The target is a flavodoxin-like domain-containing protein from Pseudomonadota.

Target sequence: MATKLKNLLIVHHSRSGTVHRMAEAVIAGASICENIHLETLNPLHASIKAVKKADAIIIGTPENFGYMSGAVKFFFEEIYYECLDSSRGLPYALFVAAGNDGNGAVSSIERIIKGLGWKAVAEPIISRDGITENTLENCRELGMTLSEGLELGLY

Starting minibinder: MTPPERIAALKGEAQMKMDEQFGFMKLARAADEAGDKKAYAAHRAEVRRLLGEIHDIMLEVTRLKQ

Structure prediction before any mutation:
Amino acid sequence: MATKLKNLLIVHHSRSGTVHRMAEAVIAGASICENIHLETLNPLHASIKAVKKADAIIIGTPENFGYMSGAVKFFFEEIYYECLDSSRGLPYALFVAAGNDGNGAVSSIERIIKGLGWKAVAEPIISRDGITENTLENCRELGMTLSEGLELGLY
Amino acid sequence: MTPPERIAALKGEAQMKMDEQFGFMKLARAADEAGDKKAYAAHRAEVRRLLGEIHDIMLEVTRLKQ
């Protein structure tokens, strides 16, 4: 009676600041489901294996110069062609610490995701005013949404 | 209703609530972009309510599998 847990992959680079606090909240929300294997990944240490195992992925980035961070861009460059055929339909969600309004980071990621064929299963969480209780609560809800969806087999 | 049939029904209900909360999140984002704080708060309250209901469904599905 082997039971394979669903894998939720959370990709973020930050060790401090707004993205880090958002990532902590996402992880806390996702941890509510005991039957989900939760993995975090530093985008600078991209893992094709981790992406291929993932049943859903959440990507966090600051908005730098109107785009995703260089670390997240590097992640996509490393995994794109190796995961292109195997990851179609992968459920994903985003969280962004805005530099401007956050939309540049979202659109830059979504352009790559269109080629990969991943499926948006939540609206992006964008922090425009730094760390607020609303932002952290929204991030907790994002993590909970993804993990419960996986637990219930909704994706 | 047998336990497998009830689990399937609960998962269908959860799917409908998940789709509904996603719709409210889109409305909340639009309200935020428009600066409409009252509409934002109302849409976020609907999201929280629906997520709570989905959580309750998850607990019941887990119970039925035991």

All structures and binding outcomes here are computational predictions, not assay results.

The first trial puts tyrosine in place of the binder's Phe22, which lies in its first helix against target Val121, Ala122 and Glu123. As a result of this swap, much predicted affinity is gained, and the variant becomes the incumbent, the best design so far. Tyr22 keeps those contacts and adds target Ala120. Its hydroxyl probably extends the ring's coverage of this loop.

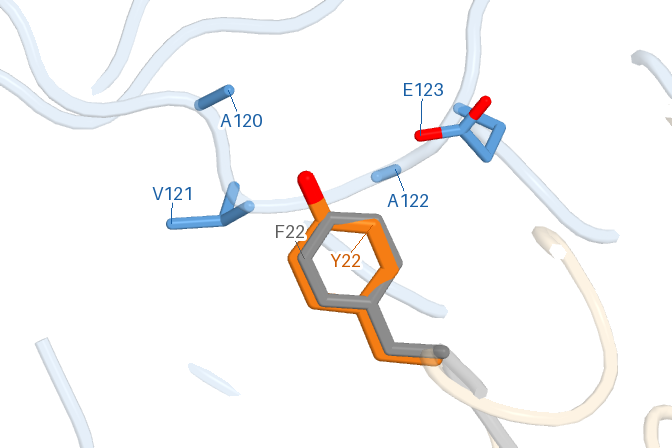
Tyrosine in place of Phe22 beside target Ala120, Val121, Ala122 and Glu123, with the old side chain gray, the new one orange and target residues blue. The close-ups each come from a single predicted structure, whose polar contacts are dashed; the text counts only contacts that most of the models share.

Next comes glutamine in place of the binder's Arg6, a first-helix residue with no lasting target contact. The variant is expected to keep roughly the incumbent's affinity and is not retained. Gln6 also stays clear of the target, which likely explains the indifference.

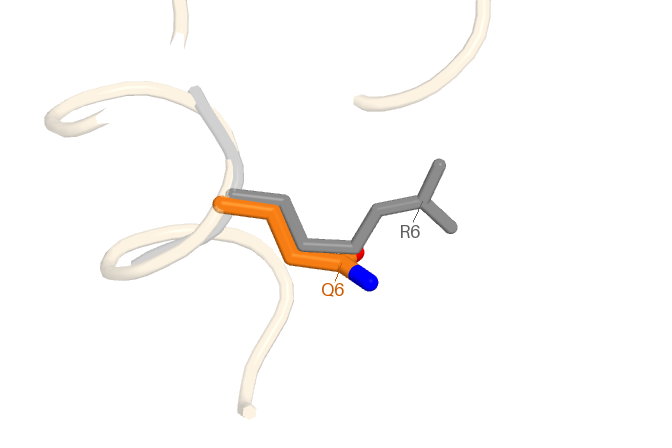
Glutamine in place of Arg6, with no target residue near enough to draw.

Proline in place of the binder's Arg29 is paired with threonine in place of Glu33, both in the first helix. Arg29 hydrogen-bonds to target Asn103, forms a salt bridge with Glu123 and rests on Pro124, while Glu33 grazes Asn103 and Arg128. In this binder, the pair sharply reduces predicted binding. Pro29 only brushes target Glu123, and Thr33 makes no consistent contact. Lost polar bonds and proline's tendency to disrupt helices could both contribute.

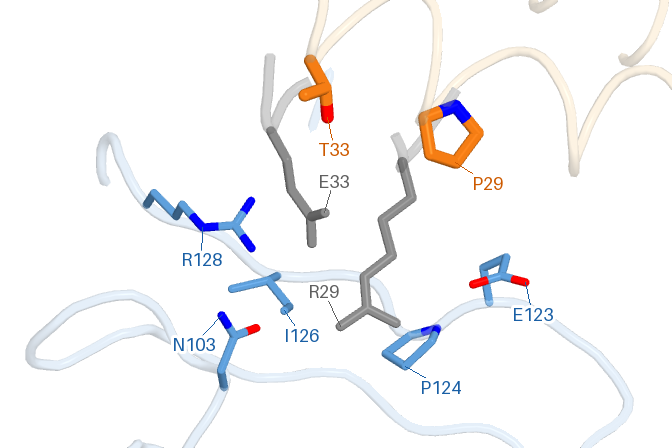
Proline and threonine in place of Arg29 and Glu33, near target Asn103, Glu123, Pro124 and Arg128.

Another trial combines glutamine in place of the binder's Lys26, a first-helix neighbor of target Glu123, with phenylalanine in place of Met58, which reaches target Cys33, Glu148, Glu151 and Leu152 from the second helix. The computed result is a large regression from the incumbent. No reliable binding arrangement emerges. A rigid ring may fit poorly between the glutamates, but neither swap is isolated.

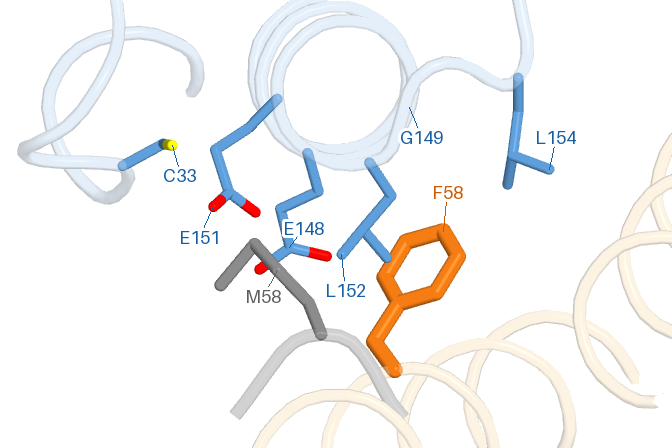
Phenylalanine in place of Met58, near target Cys33, Glu148, Glu151 and Leu152.

Serine in place of the binder's Gly52, a second-helix residue without stable target contacts, accompanies arginine in place of Met58. Together they are predicted to benefit binding, and both enter the incumbent. Arg58 preserves methionine's contacts and adds salt bridges to target Glu148 and Glu151, while Ser52 stays off the interface. Charge pairing is a plausible reason, although serine may also steady the helix, and their contributions cannot be separated.

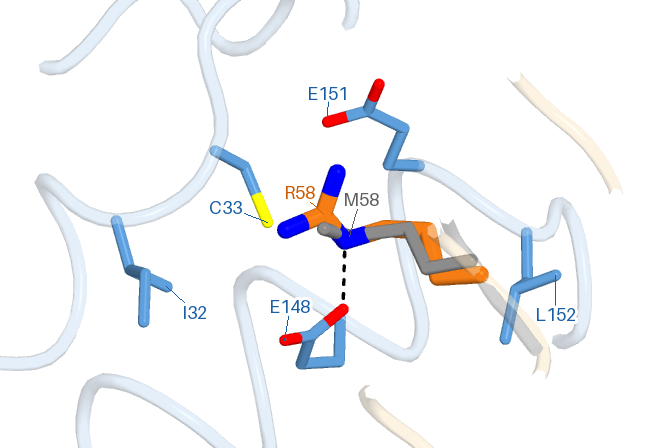
Arginine in place of Met58, among target Ile32, Cys33, Glu148, Glu151 and Leu152.

Glutamine in place of the binder's Glu33, which now grazes only target Asn103, may leave the binder about equally potent, according to the prediction. The incumbent stands. Gln33 makes the same marginal contact, suggesting that the negative charge contributes little.

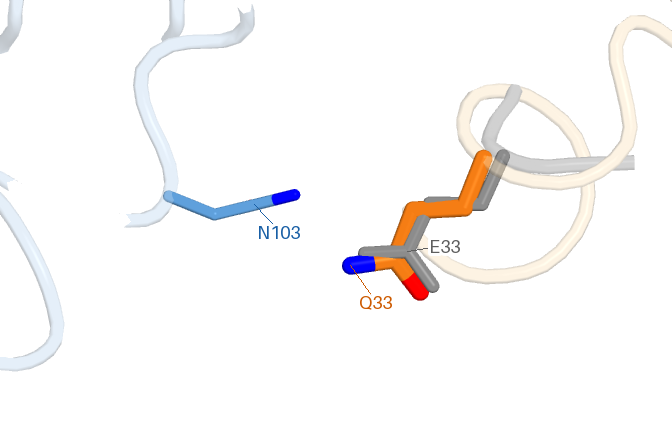
Glutamine in place of Glu33, beside target Asn103.

With arginine in place of that same peripheral Glu33, predicted affinity is neither appreciably gained nor lost, and glutamate stays. Arg33 likewise just skims target Asn103, apparently too loosely for a charge reversal to matter.

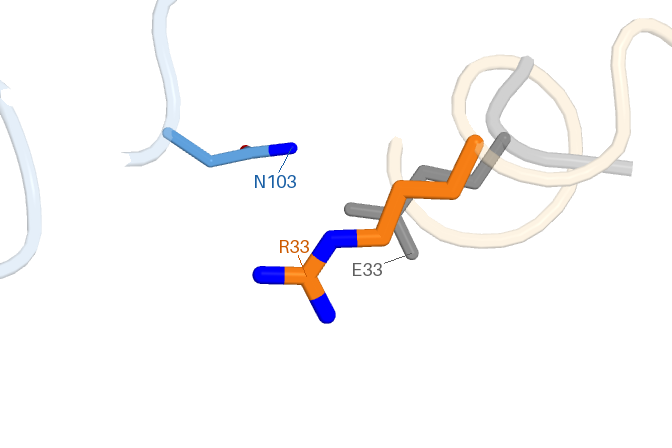
Arginine in place of Glu33, beside target Asn103.

The following trial puts aspartate in place of the binder's Lys11, which leans on target Leu152 from the first helix. This variant is expected to lose much of its affinity. The complex cannot be modelled with confidence. Aspartate may be too short to cover the leucine, and its charge may be unwelcome near an acidic target helix.

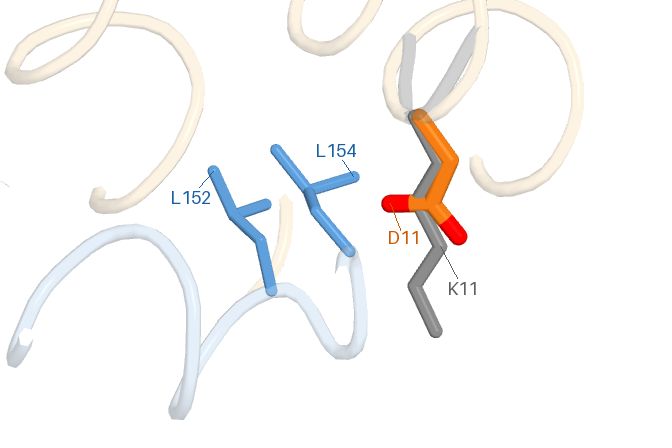
Aspartate in place of Lys11, laid onto the earlier design's pose near target Leu152 and Leu154.

Aspartate in place of the binder's Tyr22, which covers the target's Ala120–Glu123 loop, comes with leucine in place of Arg48, a second-helix salt-bridge partner of target Glu137 and Glu141. The pair greatly weakens modelled binding. Asp22 scarcely reaches the loop, Leu48 touches Glu141 without any charge pairing, and the binder's Arg29 loses target Asn103 and Pro124. Removing either the ring or the salt bridges could be responsible.

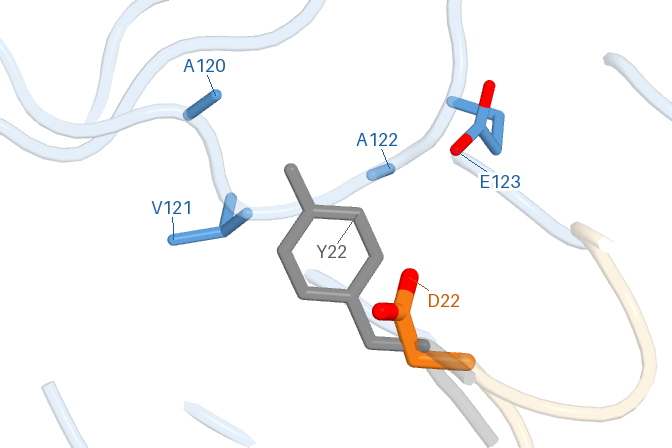
Aspartate in place of Tyr22, beside target Ala120, Val121, Ala122 and Glu123.

For glutamate in place of the binder's Lys26, which lies against target Glu123, the prediction shows essentially no change from the incumbent, so lysine remains. Glu26 keeps the contact despite bringing like charges together. Lysine's charge therefore seems dispensable.

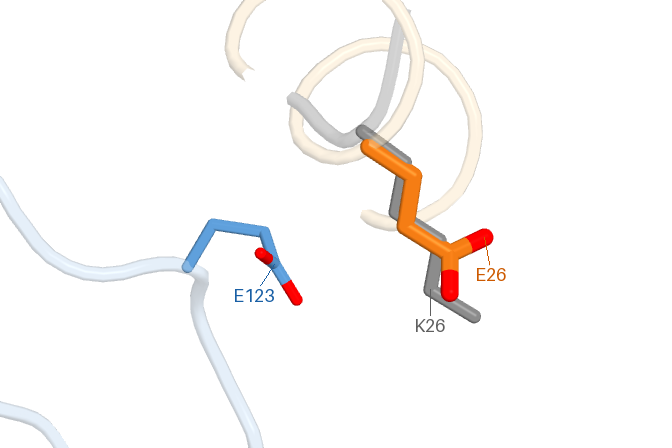
Glutamate in place of Lys26, beside target Glu123.

The binder's Leu51 sits in the second helix against target Glu141, Met144 and Thr145. Methionine in its place is predicted to be detrimental to binding. Met51 misses Glu141, and the binder also loses its Gln21 hydrogen bond to target Thr145 and its Lys11 contact with target Leu152. Branched leucine probably seats the helices more snugly.

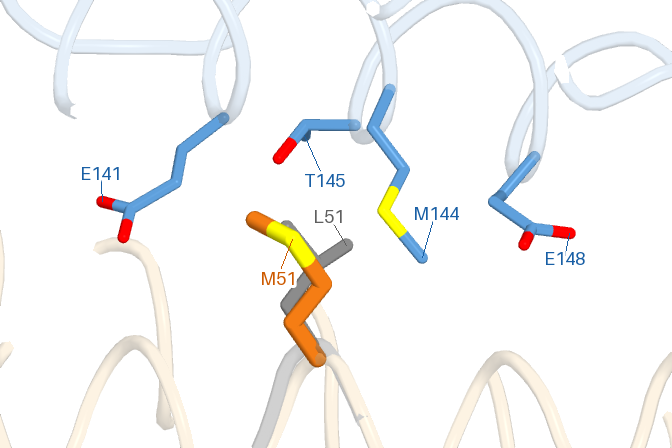
Methionine in place of Leu51, near target Glu141, Met144, Thr145 and Glu148.

Leucine in place of the binder's Gln21, the first-helix hydrogen-bond partner of target Thr145, is tried with methionine in place of Arg29, which bonds to target Asn103 and Glu123. The prediction suggests a far less potent binder. Leu21 merely rests on Thr145, Met29 moves to target Ile125, and the binder's Tyr22 gains a hydrogen bond to target Tyr155 while leaving Glu123. The rearranged interface apparently fails to replace the lost polar bonds.

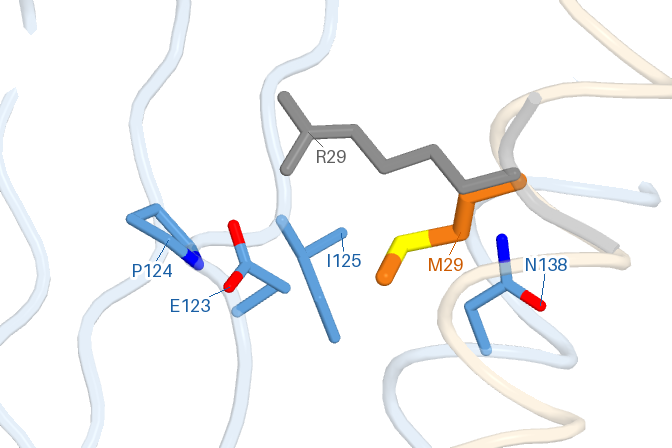
Methionine in place of Arg29, with the old binder laid onto the new pose near target Glu123, Pro124, Ile125 and Asn138.

Glutamate in place of the binder's Arg48 and histidine in place of Leu51 together alter the surface facing target Glu137, Glu141, Met144 and Thr145. As a result, a great deal of computed affinity is lost. Glu48 hardly meets Glu141, and His51 retains only Met144. Charge repulsion and poorer hydrophobic packing are both plausible causes.

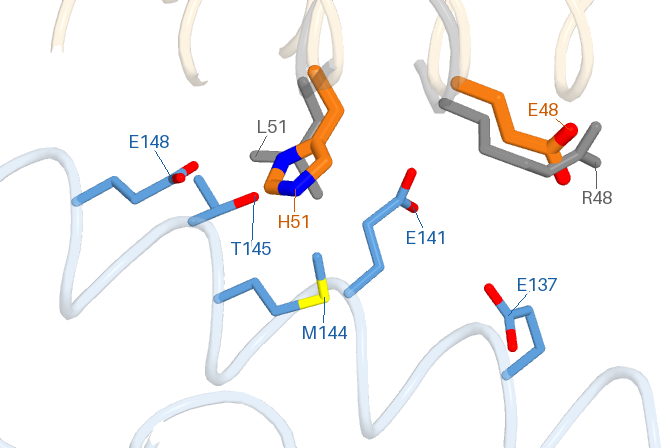
Glutamate and histidine in place of Arg48 and Leu51, near target Glu137, Glu141, Met144 and Thr145.

Arginine in place of the binder's Met18, a first-helix residue nestled against target Thr145, Glu148 and Leu154, is combined with leucine in place of Arg29, the partner of target Asn103 and Glu123. The variant is expected to lose affinity heavily. Its placement on the target is uncertain, so contacts offer no explanation. Burying a charge at position 18 or removing one at 29 might each be costly.

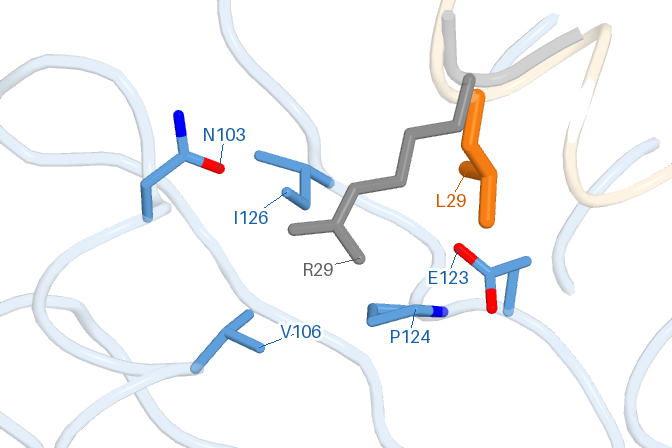
Leucine in place of Arg29, laid onto the earlier design's pose near target Asn103, Glu123 and Pro124.

In this binder, arginine in place of Lys11, the neighbor of target Leu152, does not noticeably alter predicted binding and is not adopted. Arg11 hydrogen-bonds to the backbone of Leu152. Given the aspartate result, a long, positive side chain seems to suit this position.

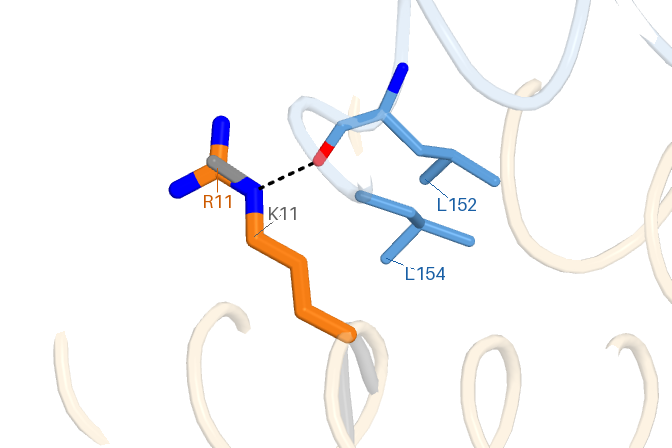
Arginine in place of Lys11, near target Leu152 and Leu154.

The binder's Tyr40 hydrogen-bonds to target Asn138 from the second helix. Glutamine in its place gives no real change from the incumbent in the prediction, and tyrosine is kept. Gln40 has no persistent target contact, so the bond appears expendable, perhaps because the binder's Arg44 also engages Asn138.

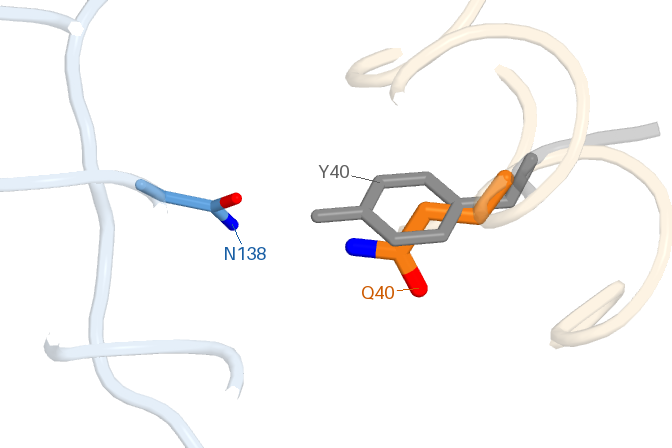
Glutamine in place of Tyr40, near target Asn138.

Glutamate in place of the binder's Ala14, which meets target Leu154 from the first helix, joins glutamine in place of Glu33, at the fringe of target Asn103. The pair is predicted to be severely detrimental to binding. No dependable complex is obtained. Since Gln33 alone is neutral, Glu14 is the likely cause, pressing a larger, charged group against leucine.

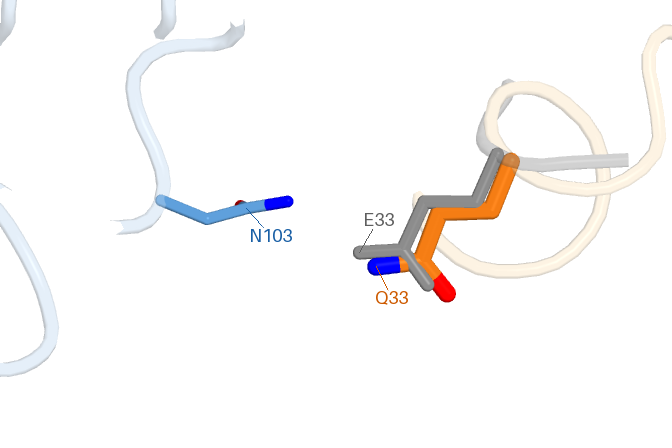
Glutamine in place of Glu33, laid onto the earlier design's pose near target Asn103.

Histidine in place of the binder's Lys26 and phenylalanine in place of Arg29 change two neighbors of target Glu123. The prediction suggests that they render the binder less potent than the incumbent. His26 hydrogen-bonds to Glu123, and Phe29 lies against target Glu123, Ile125 and Asn138. These contacts may only partly offset the loss of arginine's salt bridge and hydrogen bond.

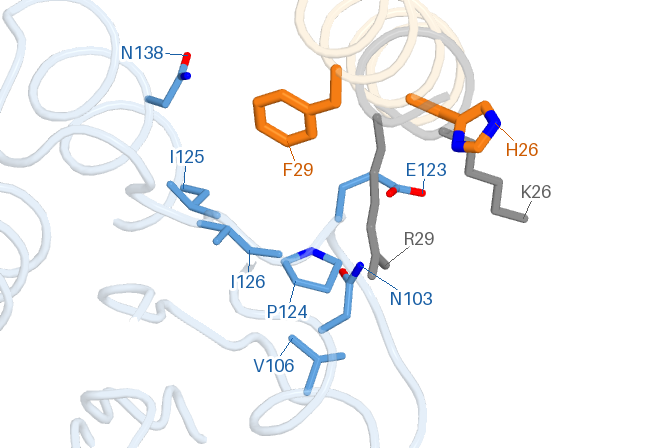
Histidine and phenylalanine in place of Lys26 and Arg29, near target Asn103, Glu123, Ile125 and Asn138.

The best design overall carries Tyr22, Ser52 and Arg58. It has a confidently modelled interface and is predicted to bind far better than the starting design.

Final sequence: MTPPERIAALKGEAQMKMDEQYGFMKLARAADEAGDKKAYAAHRAEVRRLLSEIHDIRLEVTRLKQ

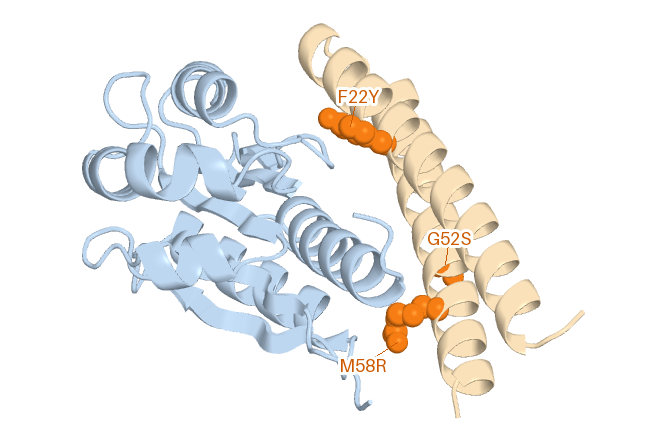
The final complex, with the target pale blue, the binder pale orange and side chains that differ from the start as orange spheres.

Against this target, the predictions favor close packing flanked by positive charges. On the binder, that means tyrosine at 22 over the target's Ala120–Glu123 loop, leucine at 51 against target Glu141, Met144 and Thr145, and a long, basic residue at 11 beside target Leu152. Small Ala14 and hydrophobic Met18 appear to suit target Leu154, and Gln21 supplies a hydrogen bond to target Thr145. Arginines seem preferred at binder position 29 for target Asn103 and Glu123, at 48 for Glu137 and Glu141, and at 58 for Glu148 and Glu151. The evidence for positions 14, 18, 21, 29, 48 and 58 comes only from paired swaps.

Binder positions 6, 26, 33 and 40 tolerate the single swaps tried. The predictions disfavor aspartate at 11, methionine at 51 and probably glutamate at 14, along with combinations that remove the ring at 22 or the arginines at 29 and 48.